# Side-chain changes in a minibinder against a putative gamma-glutamylcyclotransferase

The site posed a mixed chemical problem: aromatic and sulfur-containing side chains lay among acidic helices and charged loops, so a binder had to cover nonpolar surface while accommodating the surrounding charges. The target was a putative gamma-glutamylcyclotransferase from Liliopsida, and the binder a helical protein of 76 residues. All structures and binding effects described here were computed, not measured.

Target sequence: MEDKRISSPDEHMVFVYGTLMDDQIVKALLKRVPSSFPAILHNHNRYKIEGRVYPAIIPEHSKIVTGKVYPDITDTELDIFDYYEDSGYDKRTVEVVLIEGLEKLTVHAYVWKNKNELKLHGDWSIDEWKQKYFEDYYRMTIQCIEDYHEMRDKDW

Starting binder: MSRDEELEELLEAVLEYLEENGIPSPLYVRLVRRLIRFAGDPDVYEKQRKRFYRLGISPEIFDEIYDIVKEELARR

The two are predicted to dock like this:
């Protein structure tokens, strides 16, 4: 009889700087490639993490991280990103500057927790990561999203 | 030590086991972390065993890491 009106989903803005910059990874997770805008995050730096293939960012005065913003991430899509990034990162609110137009946006970003005291070093690049790890990492991403959908149907 | 710290130490132990068996552990970090998080669900065993196998981990090695995880979680 009555329809329960569903509110429009919240739209979240997410700044990405690592493996989520790759369209194939994001398409595997979300089943779409969202619109994106190149952006800069100030006062952070991006590093390789010893023993990991994906990068970290941490606060660091006078440094910058280049990446992009997805401006229209739904609640469900954000939950997928939270699952994908898992417990190694904190999801924080940060300010970024769009490269085109220099607009400032307040967005989510995944900032490294460093709970295991893992060494941060070097300069992580998406091109190096794709050359070395993409095929294996993509297969693991497919397994990740399969896990997500199966686990979401259970009380975890 | 907090539960998060205990789980991260368990992760590192499993990754060390993989390295000792010639497996490049950095590729498996997130997969192992998820295994640790959900190992208490018996439905997870068969599905994860198949996934690890497709990703280059023999069933024998998987059973060992699964036992490591189960034994450590049971000690809580």
């Amino acid at each position: 009889m009555e329809d329960k009106r569903i509110s429009s989903p919240d739209e979240h803005m997410v700044f990405v700087y690592g493996t989520l910059m790759d369209d194939q990874i994001v398409k595997a997770l979300l089943k779409r490639v969202p619109s994106s805008f190149p952006a800069i995050l100030h006062n952070h730096n991006r590093y390789k993490i010893e023993g990991r293939v994906y990068p970290a960012i941490i606060p660091e005065h006078s440094k910058i991280v280049t990446g992009k913003v997805y401006p229209d991430i739904t609640d469900t899509e954000l939950d997928i990103f939270d699952y994908y990034e898992d417990s190694g990162y904190d999801k924080r609110t940060v300010e970024v500057v769009l490269i085109e137009g220099l607009e400032k946006l307040t967005v989510h970003a995944y900032v490294w927790k460093n709970k295991n005291e893992l060494k941060l070093h070097g300069d992580w690049s998406i091109d190096e990561w794709k050359q070395k790890y993409f095929e294996d990492y993509y297969r693991m991403t497919i397994q990740c999203i399969e896990d997500y959908h199966e686990m979401r149907d259970k009380d975890w | 030590m907090s539960r998060d710290e205990e789980l991260e130490e368990l992760l590192e132990a499993v990754l060390e086991y993989l390295e000792e068996n010639g497996i490049p552990s950095p590729l498996y970090v997130r997969l192992v972390r998820r295994l640790i998080r959900f190992a208490g669900d018996p439905d997870v065993y068969e599905k994860q065993r198949k996934r690890f196998y497709r990703l280059g981990i023999s069933p024998e090695i998987f059973d060992e890491i699964y036992d490591i995880v189960k034994e450590e979680l049971a000690r809580r």

Each round altered the current lead, initially the starting binder, and was compared with it.

## Round 1: R to H at position 34, K to R at position 47

Predicted affinity rose with H34 and R47, and both were carried forward. On binder helix 2, R34 had hydrogen-bonded to the backbone of target Y83 and Y84. H34 bonded to Y83 and D147, kept the packing on Y83 and C144, and added Y148. On helix 3, position 47 traded a salt bridge with target E150 for one with D147. The compact ring may have suited its aromatic surroundings, but neither change was isolated.

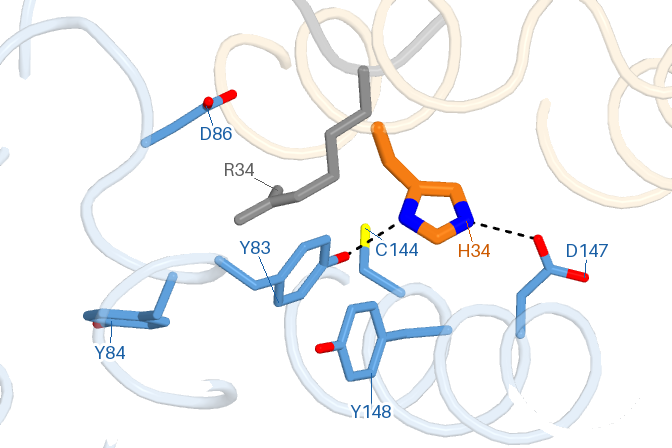
R to H at position 34 near target Y83, C144, D147 and Y148, with the old side chain gray, the new one orange and target residues blue. Only one of the repeated predictions is pictured each time, with dashes for its possible hydrogen bonds; only those that persist from model to model count as bonds in the text.

## Round 2: D to E at position 4, E to L at position 5, R to E at position 30

E4, L5 and E30 together were strongly disfavored by the calculation and were dropped. No reliable bound arrangement emerged. Previously, binder D4 had paired with target K113, E5 had touched K115, and R30 had bonded to the Y84 backbone. Reversing the charge at position 30, near acidic target E85 and D86, was a plausible but unproven cause.

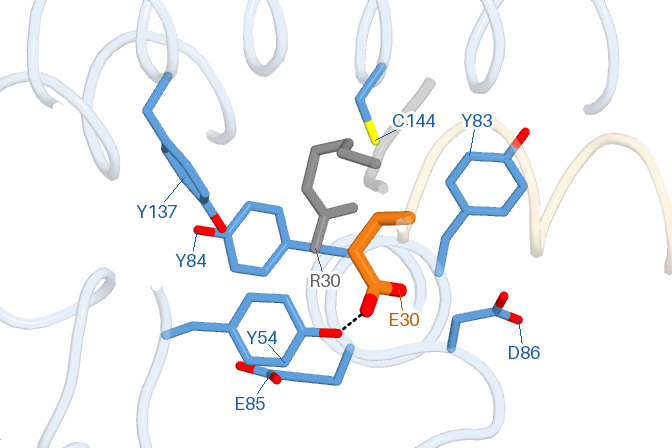
R to E at position 30, with target Y84, E85 and D86.

## Round 3: I to V at position 23, H to K at position 34, R to K at position 51

The variant with V23, K34 and K51 scored below the current lead and was set aside. Loop position 23 made no persistent contact in either form. K34 retained only target Y83, losing C144, D147 and Y148. K51, on helix 3, kept its salt bridge to target D147 but lost the hydrogen bonds to Q143. Either lysine could have been responsible.

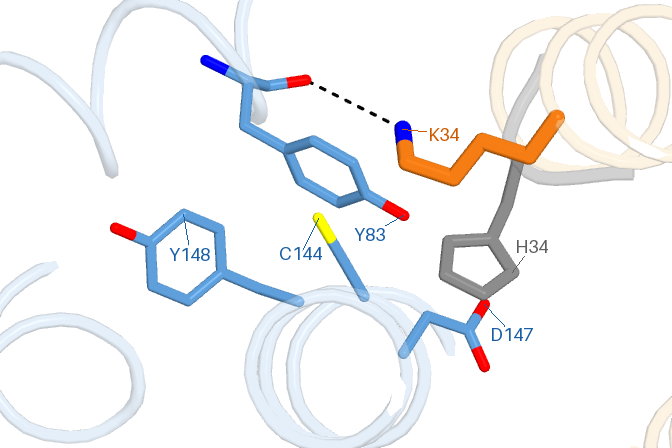
H to K at position 34, with target Y83, C144, D147 and Y148.

## Round 4: L to I at position 11, R to K at position 33

I11 and K33 were predicted to impair binding and were not kept. Position 11, on helix 1, only grazed the target either way. On helix 2, R33 had formed a salt bridge with target D86 and a hydrogen bond with S87, whereas K33 merely brushed that loop. Those losses offered the likelier explanation.

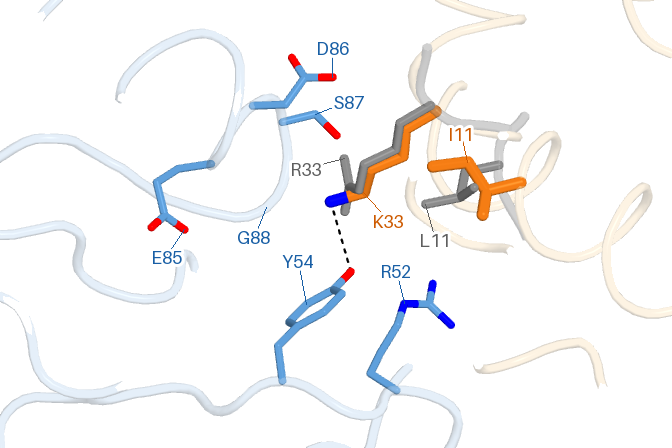
R to K at position 33 and L to I at position 11, with target R52, D86 and S87.

## Round 5: Q to Y at position 48

Predicted affinity fell sharply with Y48, so glutamine stayed. This helix 3 position kept its hydrogen bond to target D147 and added packing there. However, binder Y28 and L31 lost contact with target M140, and H34 lost its bond to Y83. The bulky ring may have disturbed the seating of helix 2.

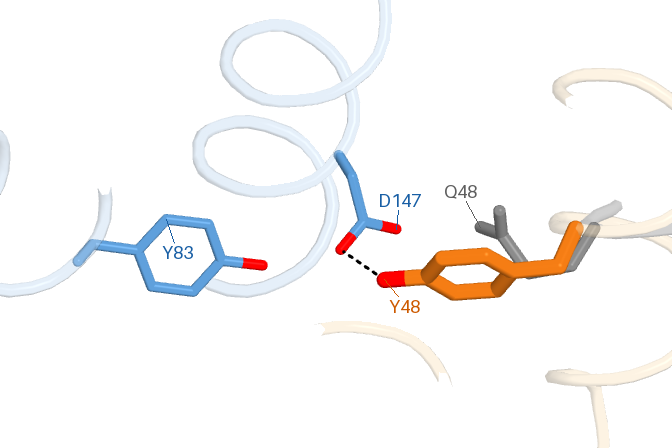
Q to Y at position 48, with target Y83 and D147.

## Round 6: R to F at position 33

F33 was computed to be highly favorable, and this variant became the current lead. The ring packed on target S87, giving up arginine's polar bonds to D86 and S87 but removing a positive charge near target R52. Binder R30 also regained contacts with target Y54 and E85. Relief of repulsion, which lysine could not have offered, may have combined with ring packing to outweigh the losses.

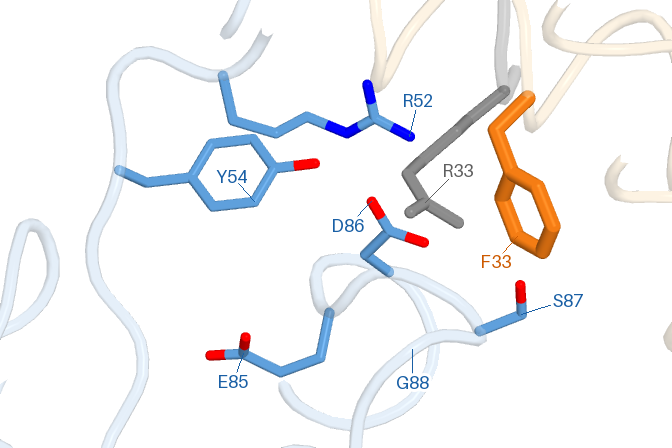
R to F at position 33, with target R52, D86 and S87.

## Round 7: R to K at position 30

K30 left predicted affinity essentially unchanged, and arginine was retained. Lysine preserved the packing on target Y54, Y84 and M140 and the bond to the Y84 backbone, but lost the E85 salt bridge and the Y137 hydrogen bond. A long, positive side chain appeared sufficient.

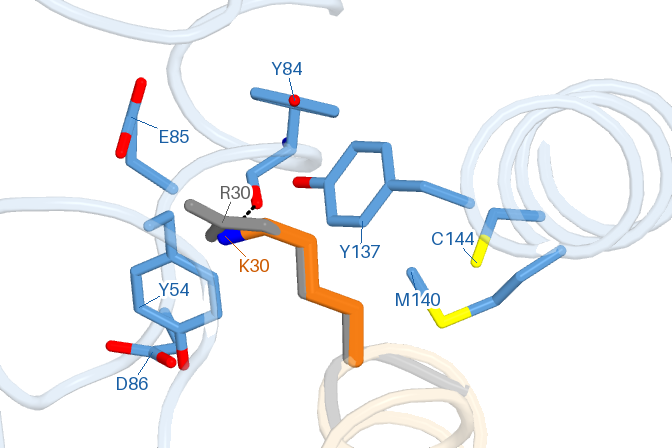
R to K at position 30, with target Y54, Y84, E85, Y137 and M140.

## Round 8: F to Y at position 33

Y33 scored far below the current lead and was not adopted. The ring's contact shifted from target S87 to D86, and the added hydroxyl found no hydrogen bond. Farther away, binder K50 lost its salt bridge to target E150, while D41 gained one to K154. These mixed shifts did not explain so large a drop.

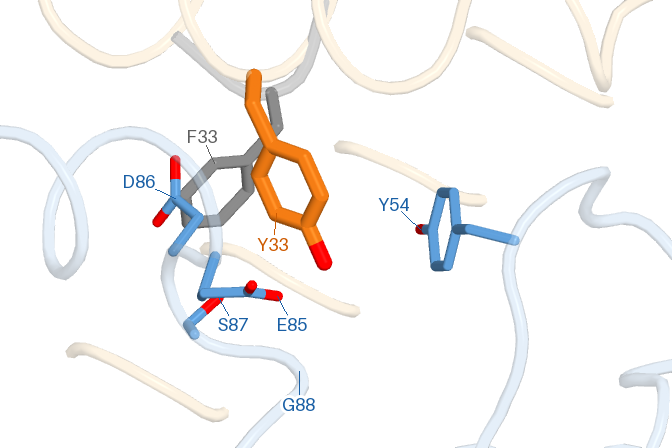
F to Y at position 33, with target D86 and S87.

## Round 9: E to R at position 8, E to M at position 12, L to I at position 27

The calculation strongly disfavored R8, M12 and I27 together, and the current lead stood. On helix 1, position 8 lost its hydrogen bond to target S87, and position 12 its salt bridge to R52. On helix 2, I27 packed on target Y133 and D136 as leucine had. Removing acids near target R52 and K113 was the more plausible cause.

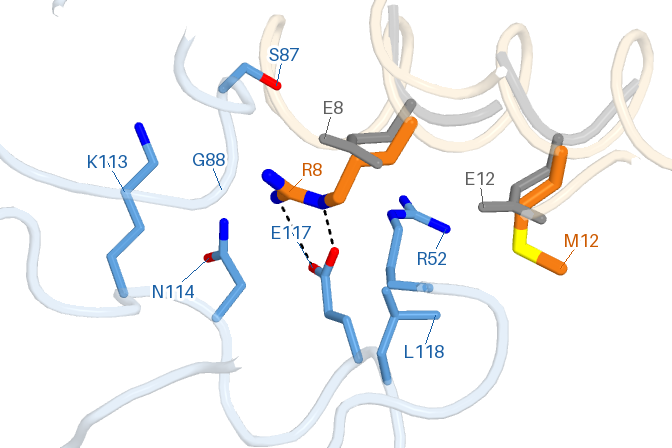
E to R at position 8 and E to M at position 12, with target R52, S87 and K113.

## Round 10: L to I at position 27, R to K at position 51

Combining I27 with K51 was predicted to impair binding greatly, and the pair was discarded. Position 27 again kept its partners. K51 formed salt bridges with target E146, D147 and E150, but lacked arginine's hydrogen bond to Q143 and its packing on E146 and D147. Binder R47 also lost its bridge to D147. The contacts implicated position 51 without isolating it.

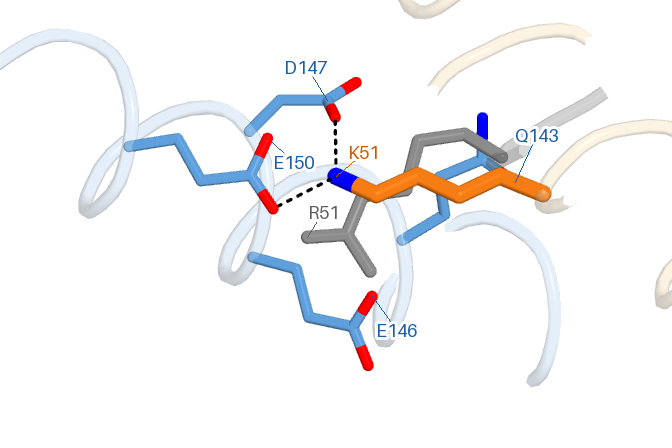
R to K at position 51, with target Q143, E146, D147 and E150.

## Round 11: D to E at position 4, L to I at position 27, F to Y at position 33

With E4, I27 and Y33, predicted affinity rose, and all three entered the current lead. E4 kept the salt bridge to target K113, and I27 still met Y133 and D136. Y33 now packed on both D86 and S87, while binder Y28 regained target M140. Since Y33 alone had been disfavored, its effect apparently depended on the accompanying changes, and none could be credited individually.

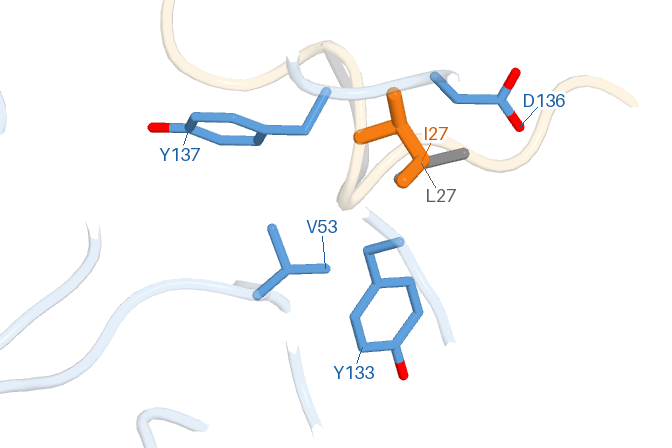
L to I at position 27, with target V53, Y133, D136 and Y137.

## Round 12: E to D at position 5, L to E at position 31, R to S at position 47

D5, E31 and S47 were computed to be highly unfavorable together and were rejected. The binder could no longer be placed with confidence. E5 had lacked a stable contact, but L31 had covered target M140 and C144, and R47 had paired with D147. Burying an acid against nonpolar side chains, losing the salt bridge, or both could have accounted for this.

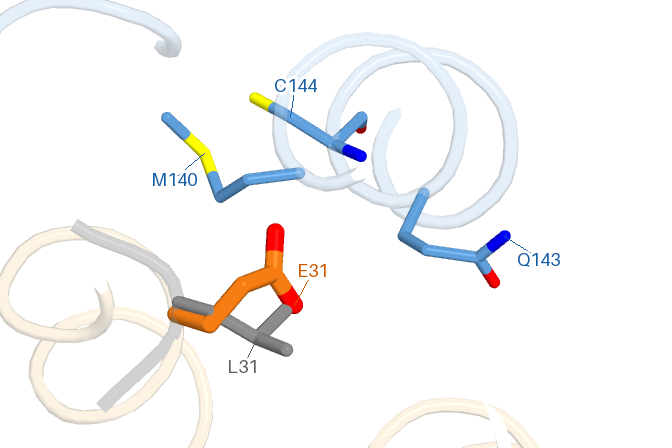
L to E at position 31, with target M140, Q143 and C144.

## Round 13: R to K at position 51

K51 alone caused a large fall in predicted affinity, so arginine remained. Lysine still formed salt bridges, with target D147 and E150, but lost the bridge to E146 and the hydrogen bonds to Q143 and the E146 backbone. As in the earlier K51 variants, charge apparently could not replace the hydrogen bonding of arginine's broad guanidinium group.

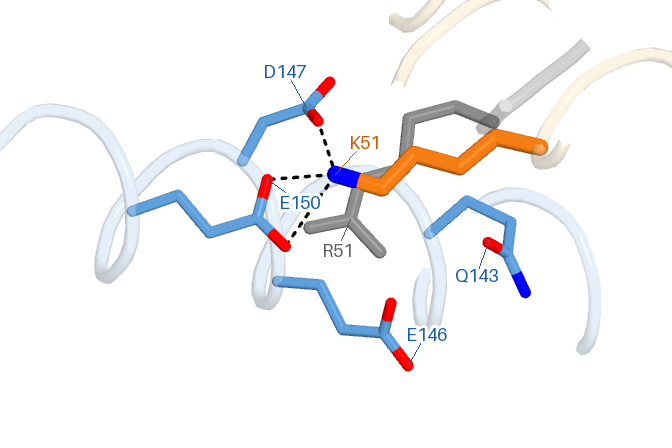
R to K at position 51, with target Q143, E146, D147 and E150.

## Round 14: R to K at position 30

In this background, K30 scored about level with the current lead and was not taken up. It again kept the packing and the bond to the target Y84 backbone, while losing the E85 salt bridge and the hydrogen bonds to the Y84 and Y137 side chains. Those extra polar contacts seemed dispensable.

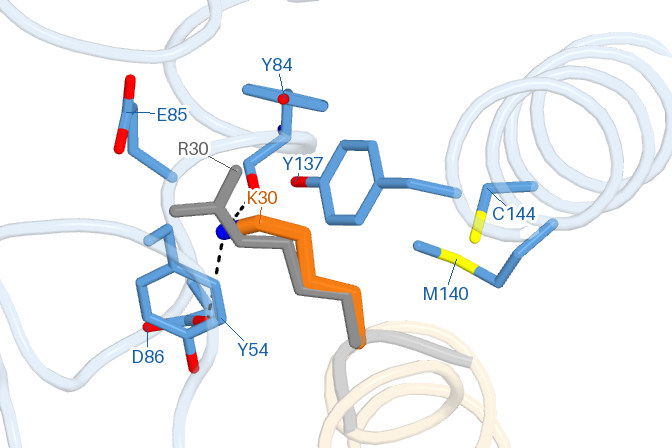
R to K at position 30, with target Y84, E85, Y137 and M140.

## Round 15: L to I at position 15

I15 was disfavored by the calculation, and leucine was kept. Both residues only skimmed target R52 from helix 1, although binder R47 lost its packing on target M151. The contacts offered little explanation, but a beta-branched side chain may have suited the helix less well.

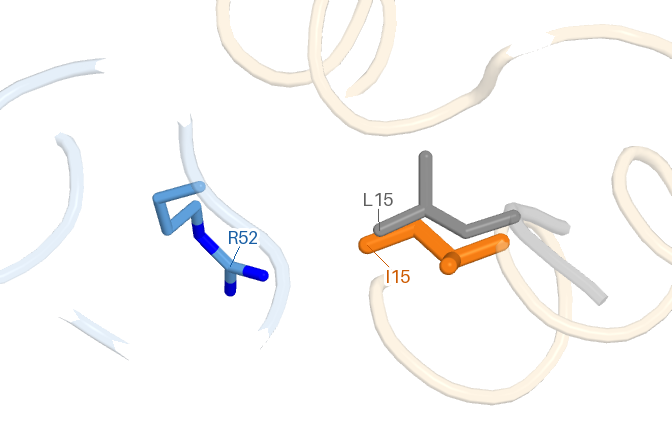
L to I at position 15, with target R52.

## Round 16: P to A at position 26

A26 made no appreciable difference to predicted binding, and proline stayed. Alanine kept this helix 2 position's contact with target R52 but lost G51, suggesting that the latter contributed little.

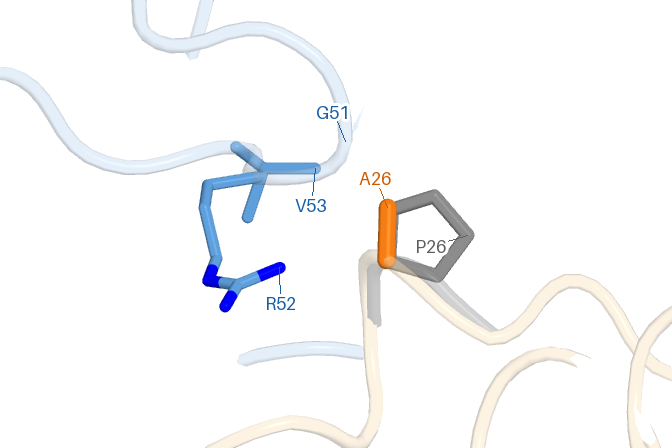
P to A at position 26, with target G51, R52 and V53.

## The final design

The best design came from round 11 and differed from the start at E4, I27, Y33, H34 and R47. Its predicted binding was much improved, and its interface was modelled with confidence.

Final binder: MSREEELEELLEAVLEYLEENGIPSPIYVRLVYHLIRFAGDPDVYERQRKRFYRLGISPEIFDEIYDIVKEELARR

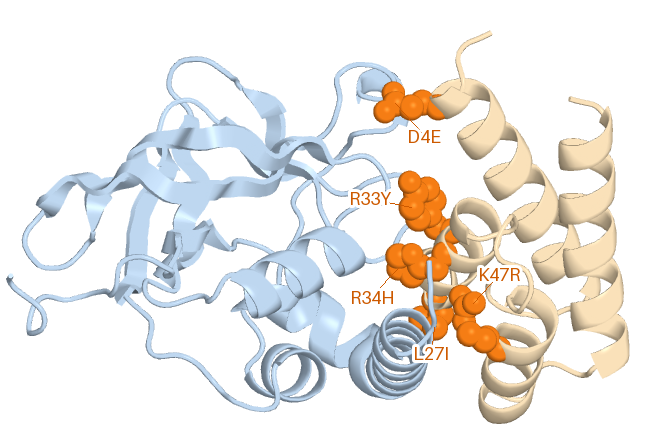
The final complex, with the target pale blue, the binder pale orange and side chains that differ from the start as orange spheres.

## What the predictions favored

Binder helices 2 and 3 carried most of the interface. On helix 2, the predictions favored nonpolar L31 against target M140 and C144, leucine or isoleucine at position 27 against Y133, and either arginine or lysine at position 30 by Y84. Position 33 did best with an aromatic ring against the D86–S87 loop, with tyrosine succeeding only alongside E4 and I27. The best designs held H34 by target Y83.

On helix 3, the clearest preference was for arginine at position 51, hydrogen-bonded to target Q143 amid E146, D147 and E150, with R47 and Q48 engaging D147. On helix 1, acids at positions 4, 8 and 12 complemented target K113 and R52.

The single changes argued against lysine at position 51, tyrosine at 48 and isoleucine at 15. Less directly, the combined changes argued against acids at positions 30 and 31, lysine at 33 or 34, and removing the acids at 8 and 12.